# Side-chain recognition between a minibinder and an Acinetobacter adhesin E-like protein

The target was a surface-adhesin protein E-like domain-containing protein from Acinetobacter: MNKTLVAALFLALGSTTITNAADWVELSSDSNTTVSVDADRIAYANKALDQRNAWVKVKYNRPDGIYKAGDYTLTSQVVDCKKTRFNISATIGYSASGQYKGQDNKPSGWLEIPPGTIFEYVADAICSYPHI

The starting design was a 63-residue minibinder: MTPLEIDIMKAKSFLDFMEEKIDDLEGKGDDSFPHLGYIAYYKWMYDKTLPLYEKSMAELAAQ

Computed backbone of the complex, before any changes:
Amino acid sequence: MNKTLVAALFLALGSTTITNAADWVELSSDSNTTVSVDADRIAYANKALDQRNAWVKVKYNRPDGIYKAGDYTLTSQVVDCKKTRFNISATIGYSASGQYKGQDNKPSGWLEIPPGTIFEYVADAICSYPHI
Amino acid sequence: MTPLEIDIMKAKSFLDFMEEKIDDLEGKGDDSFPHLGYIAYYKWMYDKTLPLYEKSMAELAAQ
Repeated sequence: MNKTLVAALFLALGSTTITNAADWVELSSDSNTTVSVDADRIAYANKALDQRNAWVKVKYNRPDGIYKAGDYTLTSQVVDCKKTRFNISATIGYSASGQYKGQDNKPSGWLEIPPGTIFEYVADAICSYPHI
Repeated sequence: MTPLEIDIMKAKSFLDFMEEKIDDLEGKGDDSFPHLGYIAYYKWMYDKTLPLYEKSMAELAAQ
């Protein structure tokens, strides 16, 4: 097989896996919320300790208090993949149209990830992501 | 501790943090969109954890 065929195949596969940089990878959805991660922005916060920073999006599928349907939050978190804990670093609110609504930059500090929750599933996805 | 007791401790610690954060934010009386948005988000995190904590507590009580 010549290298041109292999390169073309690889580019097609690479495009489907890499070009989701602006698109959120959906991890969970129910009638109230959809949870996604920005796979292209998963990066080491501390490589030696396998601590990874990621952005997690929570979209409201129906109104919930001040949030209207389609409104969302983006949360920056650091996952400690060895100790199974995370730190919520910043939370930013947006309207459905992408209008900035404010942010909370006060970190939570390290929190143990509750087993069996969506937060554990999100952390596992971040920690198992192969293209970091 | 048993694995069940460890799971309960982790869930309880998380719920206590979210409850304290929510109570502090609600106590400020700020009704701006960013502030109410943070409260709603932390309530969402609490609500995603509470059923699993309650299930684990029921399992422990049945031992």

The site combined a face of target strands, including T33, V58, T75, T91 and K101 to D104, with flanking loops and the helical residues I118 and F119. One target loop presented I66 and Y67, and another ran through L111, P114, P115 and T117. The binder's first helix lay against the latter loop, while its second helix crossed the strands and reached both.

All structures and changes in binding described here were computed, and none was measured. Each mutant in this ranked series was made from the best design up to that point, the current lead, and compared with it.

## 1. T49W

Binder T49, in the second helix, rested against target P114 and T117. The T49W substitution seemed to hurt predicted binding severely and was set aside.

The mutant could not be placed on the target with confidence, so its contacts were unknown. A bulky indole probably could not fit where the small threonine had met the loop.

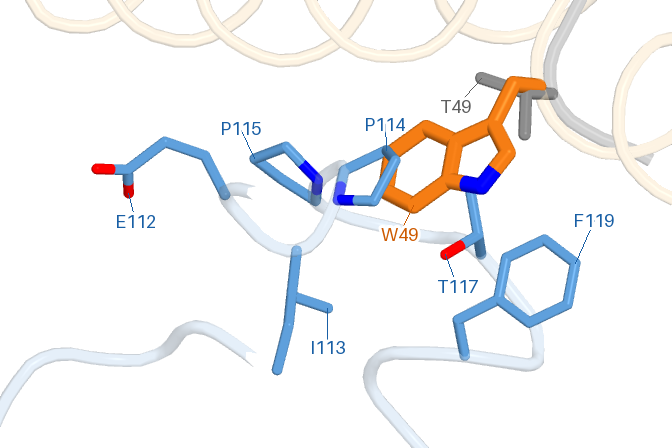
T49W laid onto the earlier design's pose, with the old side chain gray, the new one orange and target residues, including P114 and T117, blue. These views use one predicted model apiece and draw its polar contacts as dashes; the text counts only contacts that most of the models share.

## 2. M45W

Binder M45, a helical turn from T49, lay among target F86, I88 and F119. With M45W, predicted affinity for the target worsened greatly, and methionine stayed.

No reliable bound arrangement emerged. Although both residues are hydrophobic, a flexible methionine can follow the contours of a cluster that a broad, rigid ring would probably disrupt.

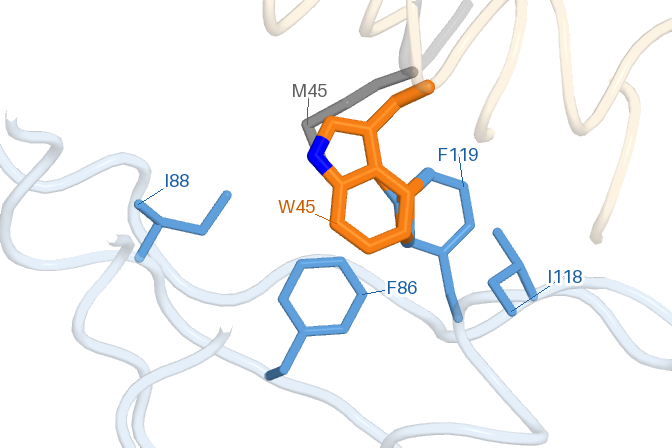
M45W beside target F86, I88, I118 and F119.

## 3. K10H

Binder K10, in the first helix, ran alongside target E112 and P115. Carrying K10H, the design was predicted to be a far weaker binder than the current lead and was dropped.

Its position on the target was uncertain. Histidine is shorter than lysine and mostly uncharged, so it may have lacked both the reach to the loop and an attraction to the acidic target E112.

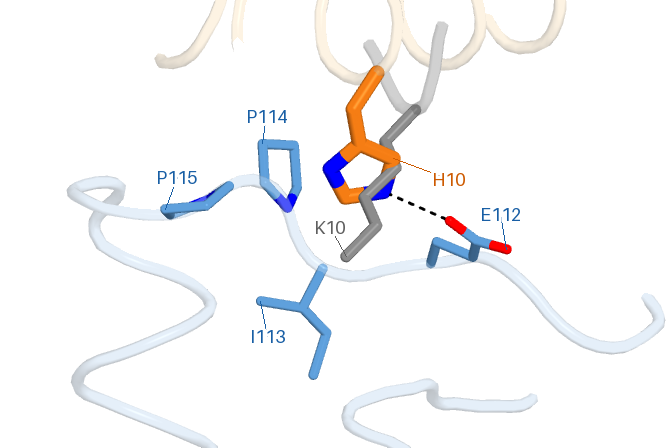
K10H beside target E112, I113, P114 and P115.

## 4. G37M

Binder G37, in the second helix, formed a backbone hydrogen bond with target Y67. Once G37M was made, the binder was expected to grip the target far more tightly, and this mutant became the current lead.

Methionine exchanged that bond for contact with target T91, I92, G102 and Q103, probably filling space that glycine had left empty. Elsewhere, binder M18 reached target L111, binder Y38 shifted from target Q103 to K106, and binder P34 drew away from target G102.

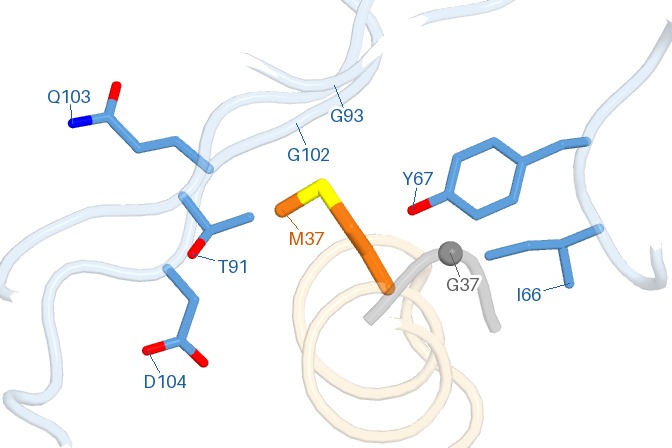
G37M with target Y67, T91, G102 and Q103.

## 5. F33T

Binder F33, in the second helix, spanned target I66, K101 and G102. For F33T, the computed binding verdict was strongly unfavorable, and phenylalanine was retained.

Threonine reached only target K101, while binder M37 moved from target T91, I92 and Q103 toward I66, G93 and K101. The ring apparently bridged loop and strand, and may also have helped to seat the methionine.

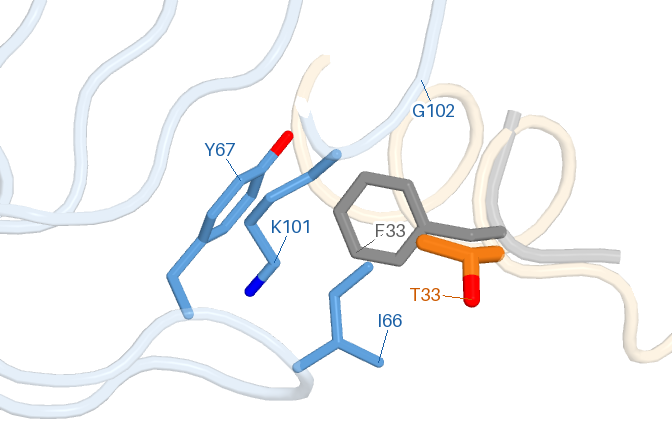
F33T with target I66, Y67, K101 and G102.

## 6. L52S

Binder L52, farther along the second helix, covered target G116 and T117. The L52S substitution seemed to hurt predicted binding, though with some doubt, and was not adopted.

Serine formed a hydrogen bond to the backbone of target P115, but binder W44 lost its bond to target T33, among other shifts. The new polar contact, which had to compete with water, may not have repaid the lost nonpolar packing.

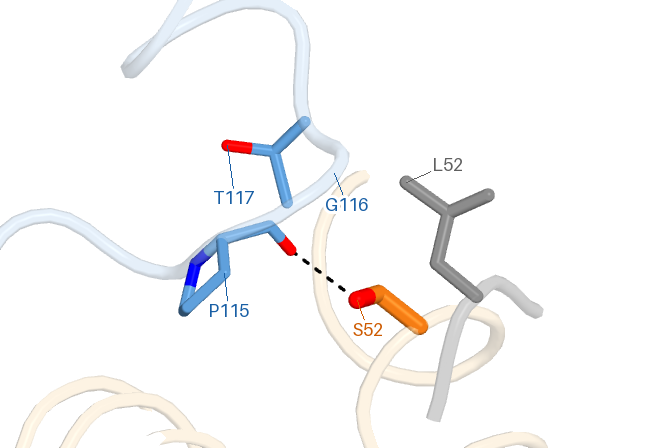
L52S beside target P115, G116 and T117.

## 7. P34A

Binder P34, early in the second helix, only grazed target G102, Q103 and D104. With P34A, modelled affinity worsened sharply, leaving the current lead in place.

Alanine settled against target G102, but binder M18, Y38 and Y41 lost packing with target L111, K106 and I88, respectively. Such scattered losses suggested that proline's restricted backbone helped to position the helix as a whole.

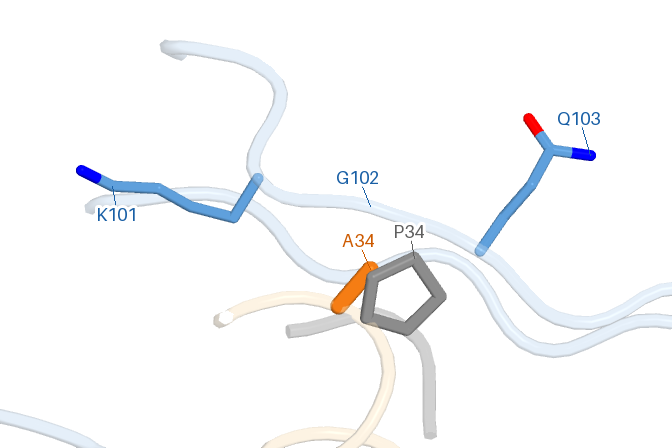
P34A beside target K101, G102 and Q103.

## 8. L36F

Binder L36, in the second helix, leaned on target I66. Carrying L36F, the design was predicted to bind far more weakly than the current lead, so leucine remained.

Phenylalanine still met target I66, and binder M37 gained contact with target Y67. However, binder Y38, Y41 and M45 lost packing against target K106, I88 and F86, respectively. The cost may have come from this particular resettling of the helix.

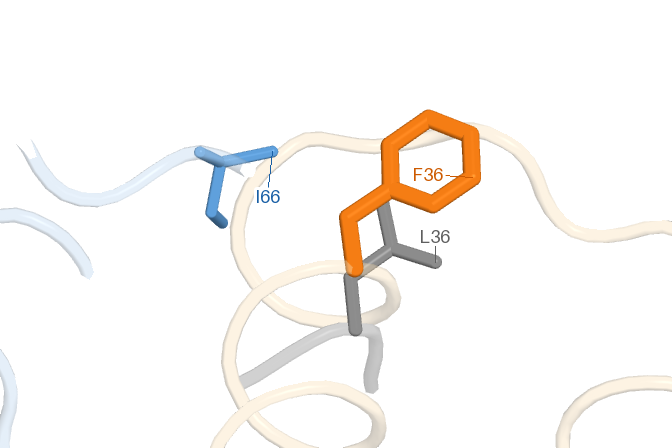
L36F beside target I66.

## 9. P34S

P34S put a small polar residue where the binder's proline had skimmed target G102 to D104. Once it was made, the binder was expected to hold the target far more loosely, and it was discarded.

Serine formed a hydrogen bond to the backbone of target Q103, yet binder Y41 and M45 parted from target I88 and F86. As with alanine, a local gain apparently could not replace proline's conformational restraint.

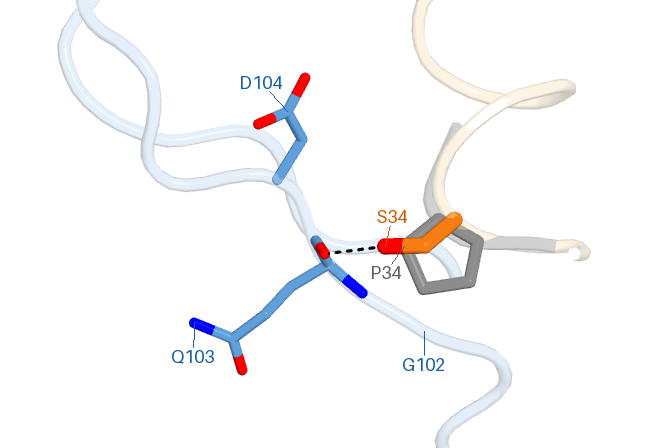
P34S beside target G102, Q103 and D104.

## 10. L52V

L52V shortened the binder side chain that lay over target G116 and T117. The computed binding verdict was strongly favorable, and the current lead became G37M/L52V.

Valine touched the same target residues, so the contacts alone did not explain the gain. A compact nonpolar group may have fitted this loop more comfortably than leucine while preserving the packing that serine had lost.

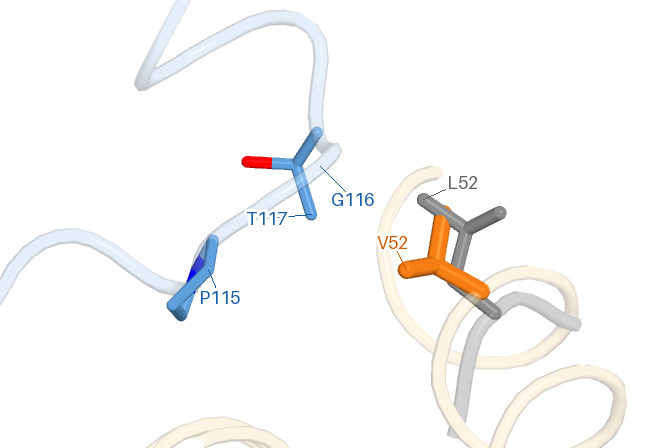
L52V beside target P115, G116 and T117.

## 11. M37L

In the current lead, binder M37 contacted target T91, I92 and Q103. The M37L substitution appeared to hurt predicted binding and was not carried forward.

Leucine kept those partners and added target Y67 and G93, but binder Y38 lost its hydrogen bond to the backbone of target K106. Despite its wider contacts, the branched side chain may have fitted the strands less easily than unbranched methionine.

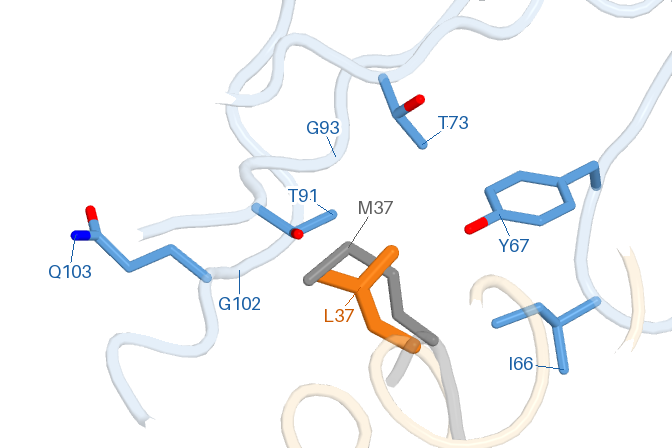
M37L with target Y67, T91, G93 and Q103.

## 12. P34K

P34K introduced a long, charged side chain where the binder's proline lightly brushed target G102, Q103 and D104. Predicted affinity fell steeply, and proline was again kept.

Lysine made only marginal contact with target Q103 and D104, and formed no salt bridge. The contacts offered little explanation, but similar penalties for alanine, serine and lysine pointed to the loss of proline itself.

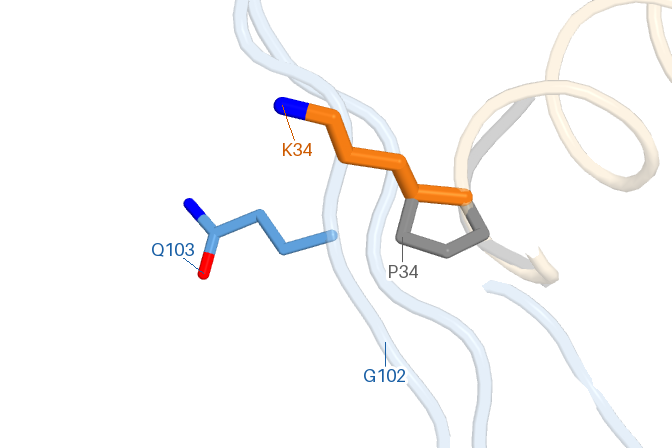
P34K beside target G102 and Q103.

## 13. D7W

Binder D7, in the first helix, sat against target P115. Carrying D7W, the design was modelled as a far weaker binder than the current lead and went no further.

Tryptophan also touched target P115 and found no new partner, leaving the loss unexplained by contacts. Aromatic rings often pair well with proline, but this position may have better suited a small, readily hydrated residue.

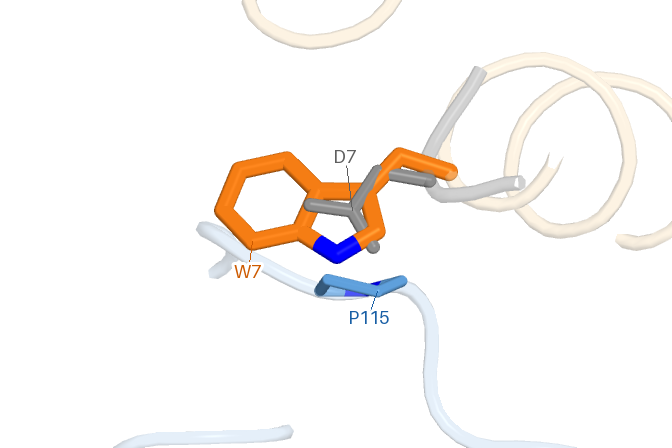
D7W beside target P115.

## 14. M37Y

M37Y placed an aromatic ring where the binder's methionine met target T91, I92 and Q103. With this substitution made, the predicted grip was far looser than the current lead's, and methionine stayed.

Tyrosine formed a backbone hydrogen bond with target Y67 but packed only against T91, and binder Y41 lost target T75. Taken with glycine and leucine, this suggested that the position needed both length and flexibility.

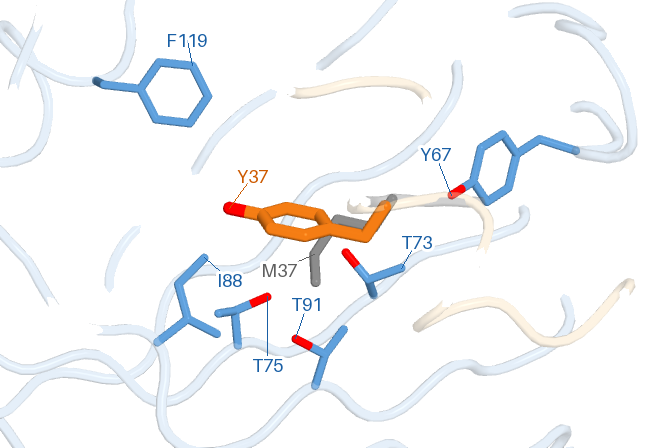
M37Y, with the old binder laid onto the new pose, near target Y67, T73, T75 and T91.

## 15. Y38M

Binder Y38, in the second helix, lay against target D104 and K106 and formed a hydrogen bond to the latter's backbone. For Y38M, the predicted binding verdict was favorable, making G37M/Y38M/L52V the current lead.

Methionine gave up target K106, kept D104 and reached T91. Binder F33 and P34 also gained contact with target G93 and Q103, respectively. Closer seating on the strands probably outweighed the lost hydrogen bond.

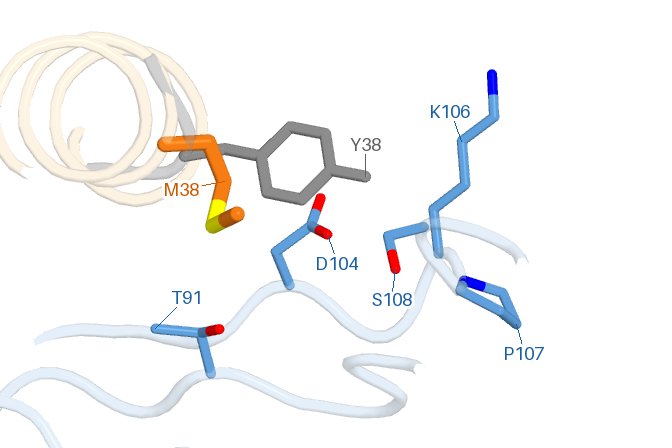
Y38M with target T91, D104 and K106.

## 16. W44F

Binder W44, in the second helix, nestled against target T33, V35, V58 and F119, with a hydrogen bond to T33. The W44F substitution seemed to do little to predicted binding, and the current lead kept tryptophan.

Phenylalanine lost the bond and target V35 but held the remaining contacts, while binder Y41 gained target V58. Aromatic coverage of this patch apparently mattered more than the indole's hydrogen bond.

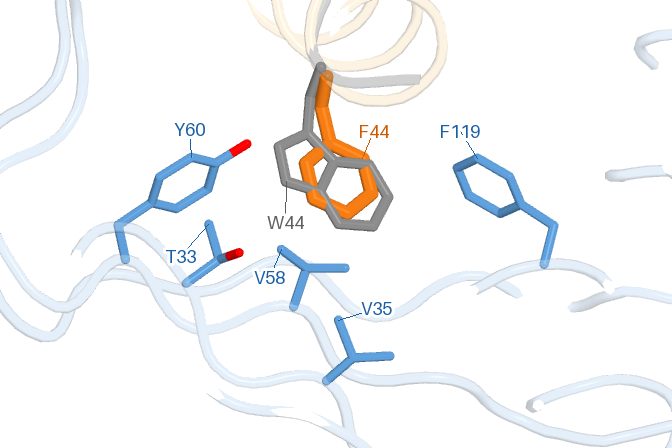
W44F with target T33, V35, V58 and F119.

## 17. K21T

Binder K21, in the first helix, made only glancing contact with target K106. With K21T, computed affinity was roughly maintained, and the current lead was unchanged.

Threonine had no persistent partner on the target. The position probably lay too far toward the rim for this change of length and charge to matter.

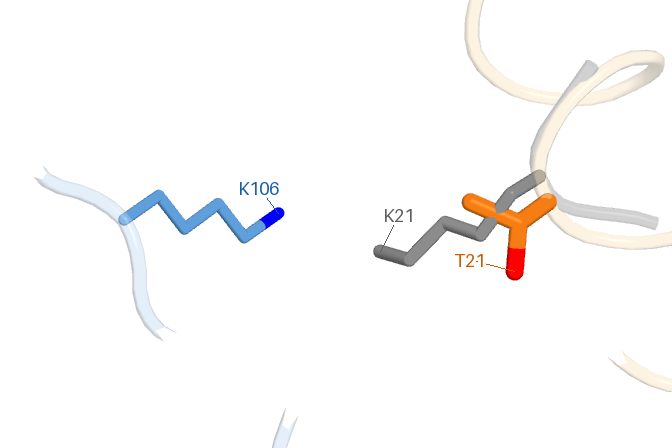
K21T near target K106.

## 18. L36Y

L36Y replaced the binder leucine that rested on target I66. Carrying it, the design was predicted to bind about as well as the current lead, which retained leucine.

Tyrosine met target I66 without the wider rearrangement seen with phenylalanine, so ring size alone could not explain that earlier penalty. The hydroxyl may have mattered, as may the different background, which by then included Y38M/L52V.

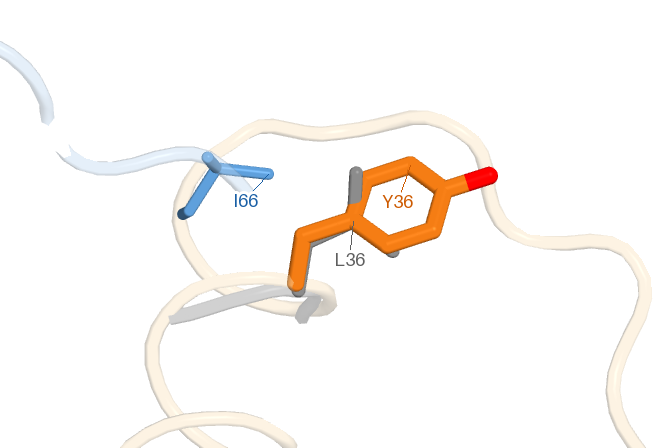
L36Y beside target I66.

## The resulting design and the target's preferences

The best design overall carried G37M/Y38M/L52V and was predicted to bind far better than the start. Its sequence was: MTPLEIDIMKAKSFLDFMEEKIDDLEGKGDDSFPHLMMIAYYKWMYDKTLPVYEKSMAELAAQ

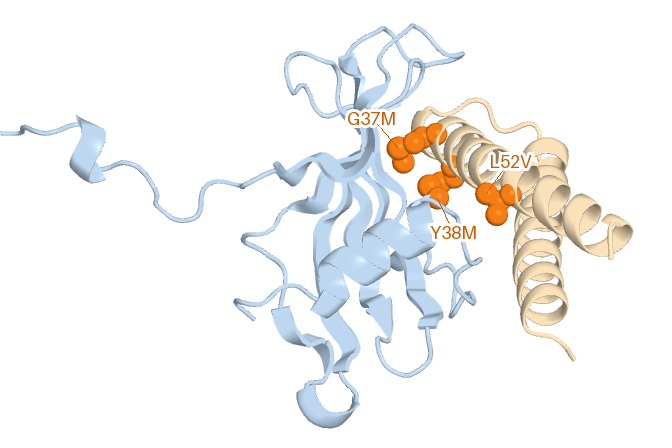
The whole final complex, with the target pale blue, the binder pale orange and the side chains of G37M/Y38M/L52V as orange spheres.

The predictions favored a largely nonpolar second helix fitted closely to the target's strands. Binder F33 bridged target I66 and the K101 region, and flexible methionines at binder positions 37 and 38 covered the surface around target T91. Proline was preferred at binder position 34, probably for backbone shape. Binder position 44 accepted either tryptophan or phenylalanine, and position 36 took leucine or tyrosine, although phenylalanine fared badly in an earlier background.

Around the target's P114 loop and the neighboring F119, the predictions favored slender or compact binder side chains: methionine at 45, threonine at 49 and valine at 52, with aspartate at 7 and lysine at 10. Binder F14, F17, Y41 and K48, the last forming a salt bridge with target D30, also lined the interface but were never varied.

The predictions argued against tryptophan at binder positions 7, 45 and 49, histidine at 10, threonine at 33, and every tested replacement of P34 or M37. Serines that added a hydrogen bond brought no predicted benefit. On this target, side-chain fit appeared to count for more than either sheer bulk or an extra polar contact.